Mutating a nanobody against ribonuclease VapC

Target, ribonuclease VapC from a Spirochaetaceae bacterium: MIGIDTSFLVAFELKDHPSHDSARWVASENVDEGFALTSQVLAEFVHVVTDARRFDRPLTMSDALARATTWWNGRELTQVQPSAAAVSLFLTWMHVYGLGRKRLLDTMLAATYKANGISLVISSNWRDFALFPGMHPITI

Starting binder, a nanobody (VHH): QVQLVESGGGLVQPRGSLRLSCAASGFTVEFSEMSWYRQAPGKEREMVSTISGGSGRTNYSDSVKGRFTISRDNAKNTVYLHMNSLKPEDTAVYYCNAEVAIRFPWGQGTQVTVSS

Folding the sequences together gives this model.
Amino acid sequence: MIGIDTSFLVAFELKDHPSHDSARWVASENVDEGFALTSQVLAEFVHVVTDARRFDRPLTMSDALARATTWWNGRELTQVQPSAAAVSLFLTWMHVYGLGRKRLLDTMLAATYKANGISLVISSNWRDFALFPGMHPITI
Amino acid sequence: QVQLVESGGGLVQPRGSLRLSCAASGFTVEFSEMSWYRQAPGKEREMVSTISGGSGRTNYSDSVKGRFTISRDNAKNTVYLHMNSLKPEDTAVYYCNAEVAIRFPWGQGTQVTVSS
Repeated sequence: MIGIDTSFLVAFELKDHPSHDSARWVASENVDEGFALTSQVLAEFVHVVTDARRFDRPLTMSDALARATTWWNGRELTQVQPSAAAVSLFLTWMHVYGLGRKRLLDTMLAATYKANGISLVISSNWRDFALFPGMHPITI
Repeated sequence: QVQLVESGGGLVQPRGSLRLSCAASGFTVEFSEMSWYRQAPGKEREMVSTISGGSGRTNYSDSVKGRFTISRDNAKNTVYLHMNSLKPEDTAVYYCNAEVAIRFPWGQGTQVTVSS
């Protein structure tokens, strides 16, 4: 079971993304492992890909939501959510590592996957996940 | 299980018309990018048309623009290729393809033959 972050989904879904082919390849090599994702990742994906400040041709809200729907309901996808244990782990990691405000969302995501027994995370931001004990990033 | 089944191929005279169907199961065509491809003998498989999930934005290869129309019927979970002004060069096996998260299923294909 491999956890997904937003950077992977953006690369996978946007054909003009520099890491598009790499994201598609790494996903195909790991399809039998299965993937997990959270509502946080879906919300962030839709927010990023519809942002006209980031892209000359952002996705419409309708197109972004269609892609999010396909991922959320995908047969190879396992939906995971933060628990009270995930929130406690998130707060512990923020304190122990002295992390600032820019690390809130990826630390919560890492803690959510860890608390759900998921140690592998596919990301283009692998260094951000490598900090946390028992988390093993897969680079795209 | 995710499946695509094409139908509606056959033999047609030049300048004739044909409608291909791609019935999908195991996912919802409304939210997926759906495509038609074709492959003539001895040639590489080439894109013919796409329809995006959500808004239904369409794209066509230059060789079929103005002659072919892709559409979908969400209630039937089916995508169509309406082919008009057919030419002998359109003779090929036509394949339906979908993008369903990490899966890219293909149909078995349907033969279209345009007589000379």

Residues are numbered sequentially along each chain, not by an antibody scheme. Every structure here is computed, and every effect on binding is a judgment from the modelled interface rather than a measurement.

The site is mostly helical. It combines the target's hydrophobic Phe12, Val31, Phe35 and Trp71 with charged residues such as Lys15, Arg24, Asp63 and Glu76. The binder's CDR3 carries Ile102 against the hydrophobic group and Phe104 against Phe12 and Arg24. In CDR1, Phe31 rests on the target's Ala66 and Thr69, and Glu33 pairs with Lys15. In CDR2, Ser55 hydrogen-bonds to the target's Asp63. Each mutant is made from and compared with the reference, the best design so far, which is initially the starting nanobody.

1. I'd call Phe104Leu a predicted loser for binding VapC. The binder's Phe104 lies against the target's Phe12 and Arg24, whereas leucine only grazes Arg24. Nearby, the binder's Ala101 loses Thr70, and Ile102 trades Glu76 for Ala27. A flat ring probably suits these aromatic and arginine partners better than a shorter, branched side chain. Phe104 stays.

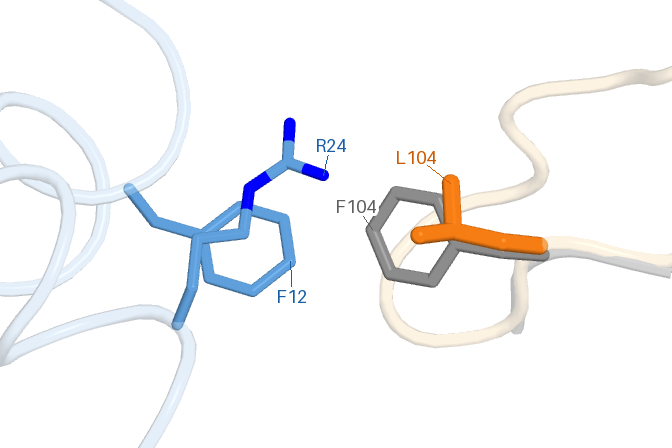
Phe104Leu beside the target's Phe12 and Arg24, with the old side chain in gray, the new one in orange and target residues in blue. Dashes in these pictures mark polar contacts in a single prediction; the text goes by what most predictions agree on, which may be fewer bonds.

2. With Thr28Leu, the binder's modelled hold on the target is essentially unchanged. Neither threonine nor leucine makes a lasting target contact from this CDR1 position, so the added hydrophobic surface appears to go unused. The change is not kept.

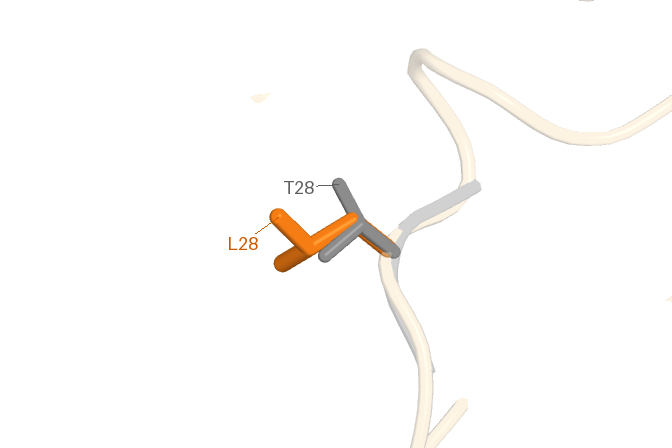
Thr28Leu, with no target residue near enough to draw.

3. Quick pass on Phe104Trp: it seems to hurt predicted binding. Tryptophan packs against the target's Phe12 and Arg24 just as phenylalanine does, so the contacts don't explain the drop. Together with the leucine mutant, this suggests that the binder needs a particular size and shape here, beyond an aromatic ring alone. The reference stands.

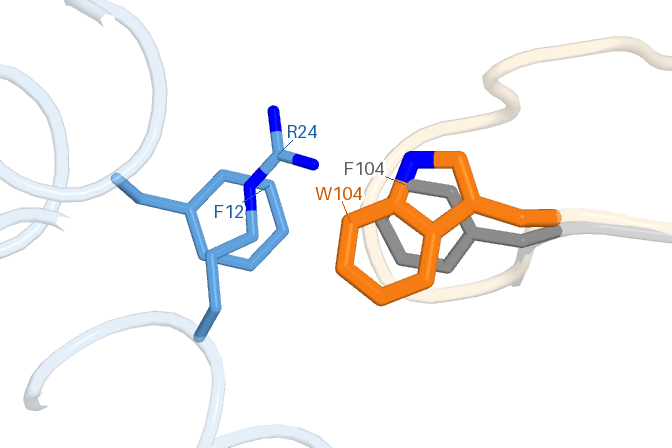
Phe104Trp with the target's Phe12 and Arg24.

4. I'd call Gly54Tyr with Ile102Gly a heavy loser for predicted binding. The mutant has no reliable pose on the target. In the reference, the binder's Ile102 packs against Phe12, Val31, Phe35, Trp71 and Glu76, and glycine removes that side chain altogether. Tyrosine meanwhile adds bulk to CDR2 where Gly54 skims the target's Ser62, Asp63 and Ala66. Either change could be responsible, and both are dropped.

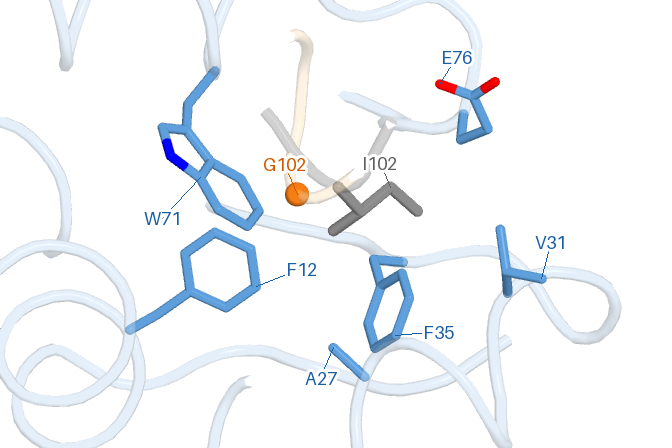
Ile102Gly, with the mutant laid onto the earlier design's pose, among the target's Phe12, Ala27, Val31, Phe35, Trp71 and Glu76.

5. With Thr28Leu and Arg57Glu, the computed hold stays about the same. Leu28 again finds no steady partner. In CDR2, the binder's Arg57 only brushes the target's Thr60, and its replacement puts a negative charge near Asp63. That should be repulsive, but the position may be peripheral enough to tolerate it. Neither change is kept.

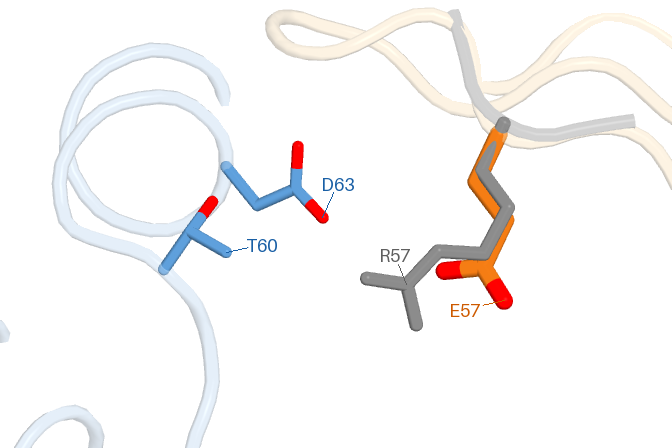
Arg57Glu near the target's Thr60 and Asp63.

6. Quick pass on Glu99Tyr with Ala101Gly: the pair seems to hurt predicted binding badly. No dependable pose emerges. These CDR3 changes remove the salt bridge from the binder's Glu99 to the target's Arg24, and the methyl group that Ala101 sets against Thr70 and Trp71. Tyrosine may be too bulky and glycine may loosen the loop, but their effects can't be separated here. Both are discarded.

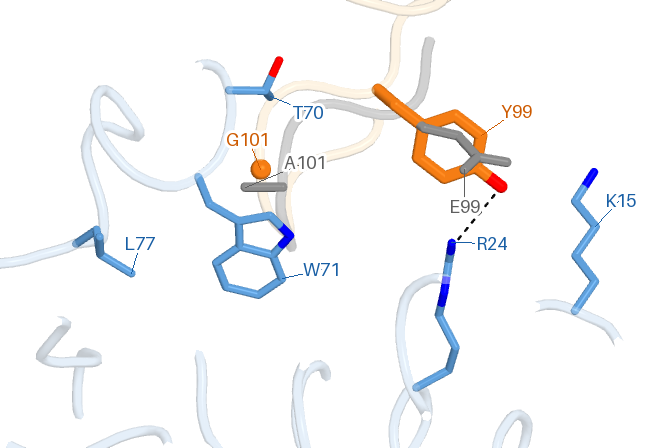
Ala101Gly and Glu99Tyr with the target's Lys15, Arg24, Thr70, Trp71 and Leu77.

7. I'd call Ser52Thr with Glu99Gln a predicted winner. In CDR2, threonine touches the target's Asp63 as lightly as serine does. The clearer difference is at binder position 99, which exchanges its salt bridge with Arg24 for a hydrogen bond to Glu13. A neutral amide can donate to that carboxylate, which glutamate would repel. Elsewhere, the binder's Ile102 gains Ala27, while Ala101's packing and Phe31's backbone hydrogen bond, both with Thr70, disappear. Glutamine is a plausible source of the gain, though it is not tested alone. Both changes enter the reference.

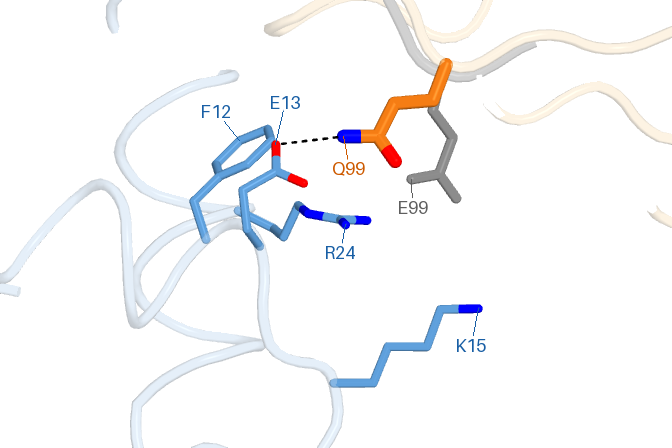
Glu99Gln with the target's Phe12, Glu13, Lys15 and Arg24.

8. With Gly54Asn and Ser55Arg, the predicted hold loosens sharply. The binder no longer settles into a trustworthy pose. Its Ser55 normally hydrogen-bonds to the target's Asp63 through both backbone and side chain. Arginine offers a complementary charge but cannot copy that short-range geometry, and asparagine may crowd the turn against Ser62, Asp63 and Ala66. The blame can't be divided, and the reference stands.

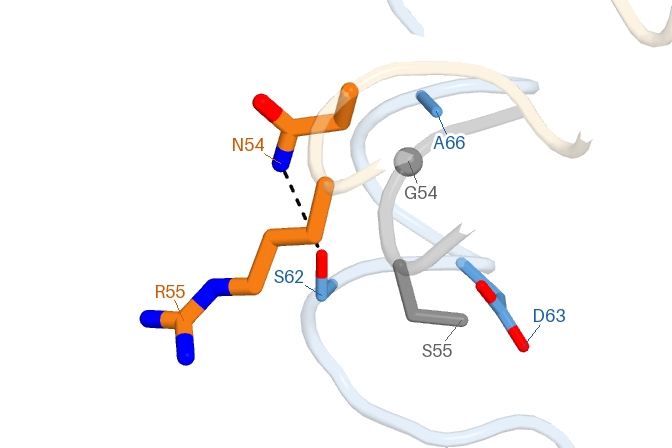
Gly54Asn and Ser55Arg beside the target's Ser62, Asp63 and Ala66.

9. Quick pass on Ala101Leu: it seems very damaging to predicted binding. The binder's Ala101 sits against the target's Trp71, and with leucine there is no convincing pose. Because this is a single change, the loss belongs to position 101. The likely reason is that the space fits a methyl group and little more. Alanine stays.

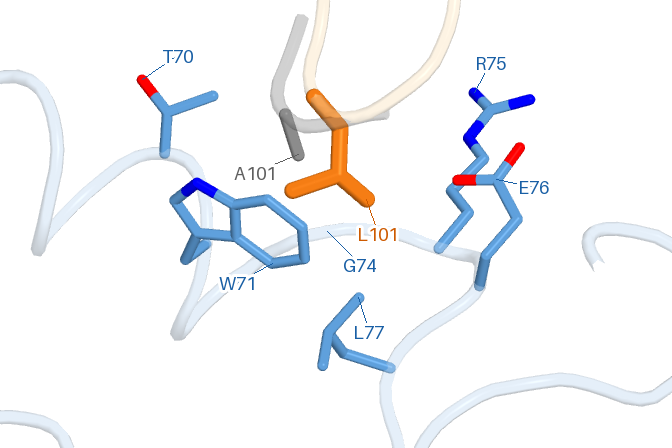
Ala101Leu among the target's Thr70, Trp71, Gly74, Arg75, Glu76 and Leu77.

10. I'd call Ser32Gly with Phe104Ser a loser for modelled binding. In CDR1, either residue at 32 just grazes the target's Thr70. Ser104, however, gives up the ring's packing on Phe12 and Arg24, and the binder's Ile102 slips off Phe12 and Glu76. Gln99 switches its hydrogen bond from Glu13 to Arg24, and Phe31 regains its backbone bond to Thr70. Losing the ring is the likelier cause, given the other results at 104, although Ser32Gly may contribute. Neither is kept.

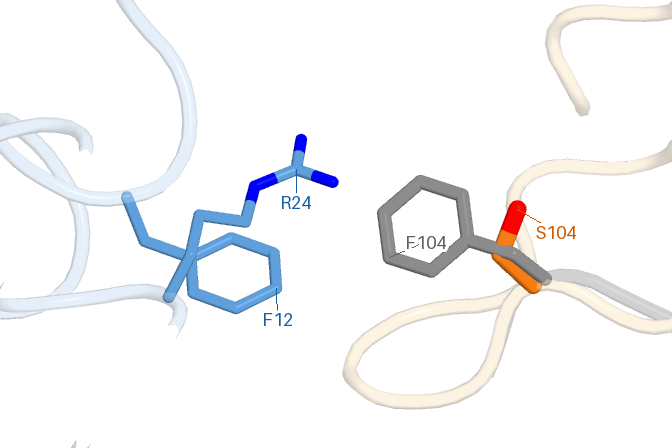
Phe104Ser with the target's Phe12 and Arg24.

11. With Ala101Gly and Ile102Val, the computed hold loosens. The binder's Val102 keeps isoleucine's partners, Phe12, Ala27, Phe35, Trp71 and Glu76. Gly101 makes only glancing contact with Phe12, Thr70 and Trp71, in place of alanine's packing on Trp71. That points toward the missing methyl at 101, but valine could also fill its space less well. The reference is unchanged.

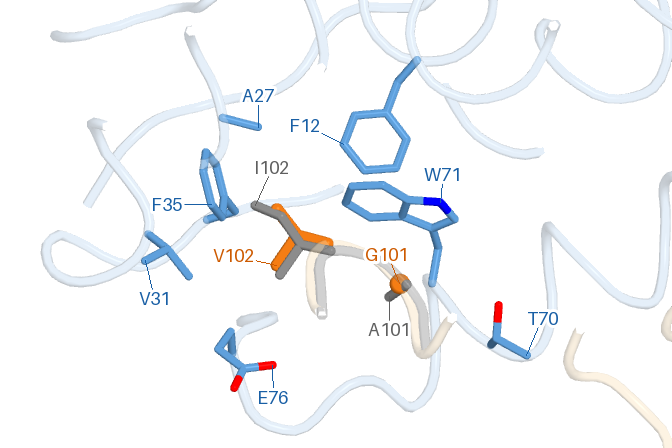
Ile102Val and Ala101Gly with the target's Phe12, Ala27, Val31, Phe35, Thr70, Trp71 and Glu76.

12. Quick pass on Thr28Leu with Ile102Thr: the pair seems to help predicted binding. Leu28 still has no steady contact. The binder's Thr102 gives up packing on Phe12 and Ala27, keeps Phe35, Trp71 and Glu76, and adds backbone and side-chain hydrogen bonds to Glu76. Threonine is branched like valine but carries a hydroxyl, which suits a hydrophobic patch with an acidic edge. Thr28Leu alone is neutral in the starting design, so position 102 probably supplies the gain. Both changes are carried forward.

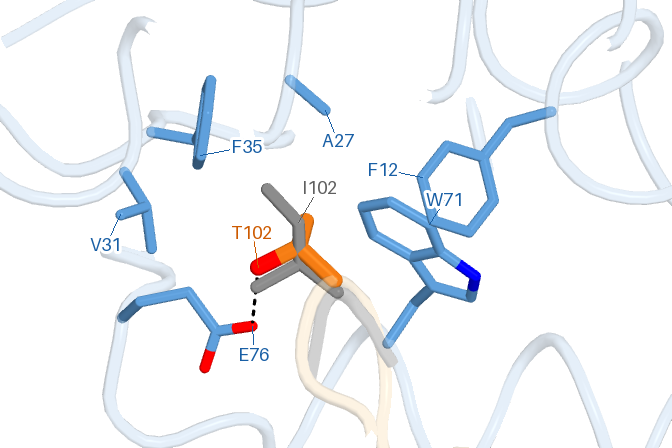
Ile102Thr among the target's Phe12, Ala27, Val31, Phe35, Trp71 and Glu76.

13. I'd call Phe31Asn with Gly54Leu a severe loser for predicted binding. The mutant's placement becomes uncertain. Asparagine removes the ring that the binder lays on the target's Ala66 and Thr69, while leucine adds bulk next to Ser62, Asp63 and Ala66. Every mutant that replaces Gly54 loses its pose, which suggests a tight spot, but each also carries another change. Both changes are dropped.

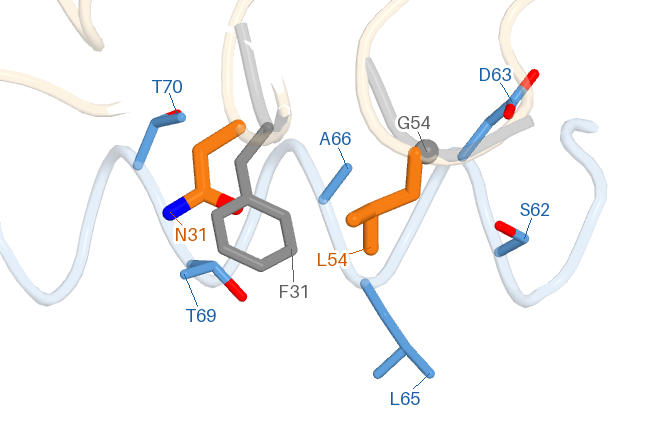
Phe31Asn and Gly54Leu, with the mutant laid onto the earlier design's pose, beside the target's Ser62, Asp63, Leu65, Ala66, Thr69 and Thr70.

14. With Arg57Tyr and Val100Thr, the modelled hold loosens greatly. No credible pose remains. In the current reference, the binder's Arg57 forms a salt bridge with the target's Asp63, and Val100 in CDR3 lightly touches Glu76. Tyrosine forfeits that bridge, but glutamate is tolerated at 57 in the starting design, so charge alone is an unconvincing explanation. The ring's bulk, or a polar group at 100 that unsettles CDR3, might matter. The reference stands.

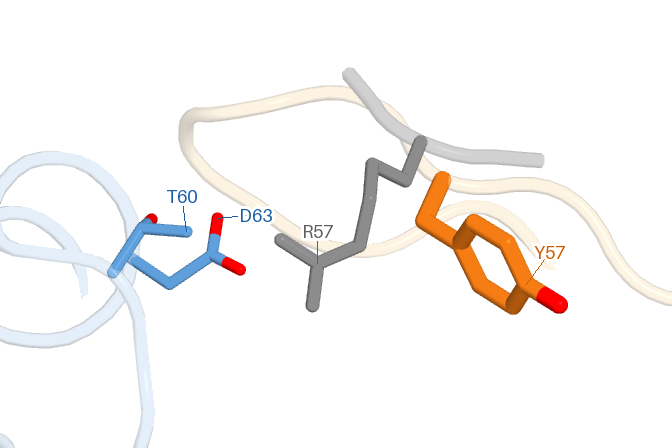
Arg57Tyr near the target's Thr60 and Asp63.

15. Quick pass on Val29Phe: it seems to help predicted binding. Neither residue makes steady contact with the target from this CDR1 position, and the new contacts appear elsewhere. The binder's Leu28 now packs on Asn73, Glu33 adds a salt bridge to Arg67, and Thr52 hydrogen-bonds to Asp63. The larger side chain may reposition CDR1 and its neighbours from within the nanobody. The change is kept.

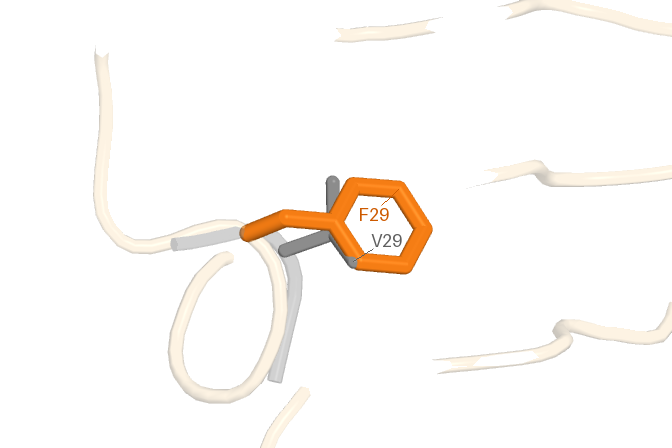
Val29Phe, with no target residue close enough to be shown.

The best design carries Thr28Leu, Val29Phe, Ser52Thr, Glu99Gln and Ile102Thr. Its interface is modelled with confidence, and it is predicted to bind far better than the starting nanobody.

Final binder: QVQLVESGGGLVQPRGSLRLSCAASGFLFEFSEMSWYRQAPGKEREMVSTITGGSGRTNYSDSVKGRFTISRDNAKNTVYLHMNSLKPEDTAVYYCNAQVATRFPWGQGTQVTVSS

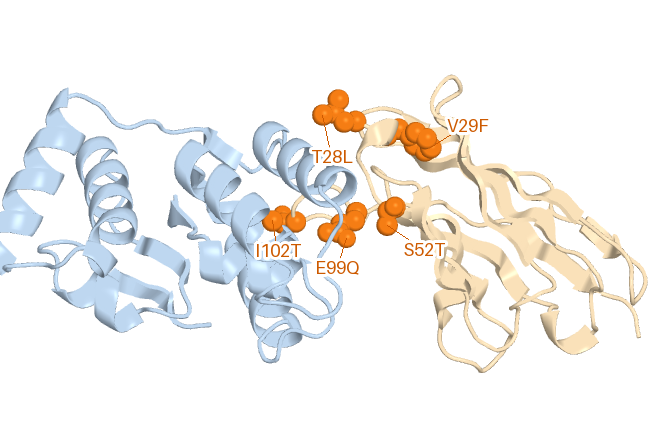
The whole final complex, with the target in pale blue, the binder in pale orange and side chains that differ from the start as orange spheres.

The predictions favor a closely fitted CDR3. Binder position 101 wants alanine against the target's Trp71, and 104 wants phenylalanine against Phe12 and Arg24. At 102, threonine combines packing on Phe12, Phe35 and Trp71 with hydrogen bonds to Glu76. Arg103 also pairs with Glu76, despite lying near the target's Arg75, and a neutral amide at 99 suits Glu13.

Outside CDR3, the favored design keeps small hydroxyl-bearing residues at 52 and 55 for the target's Asp63, an acid at 33 for Lys15 and Arg67, and a ring at 31 for Ala66 and Thr69. Phenylalanine at 29 seems to act indirectly, bringing Leu28 onto the target's Asn73.

The predictions argue most clearly against enlarging Ala101 or replacing Phe104. On the less certain evidence of paired changes, they also discourage glycine at 101 or 102, any side chain at 54, and bulky replacements at 55, 57 or 99.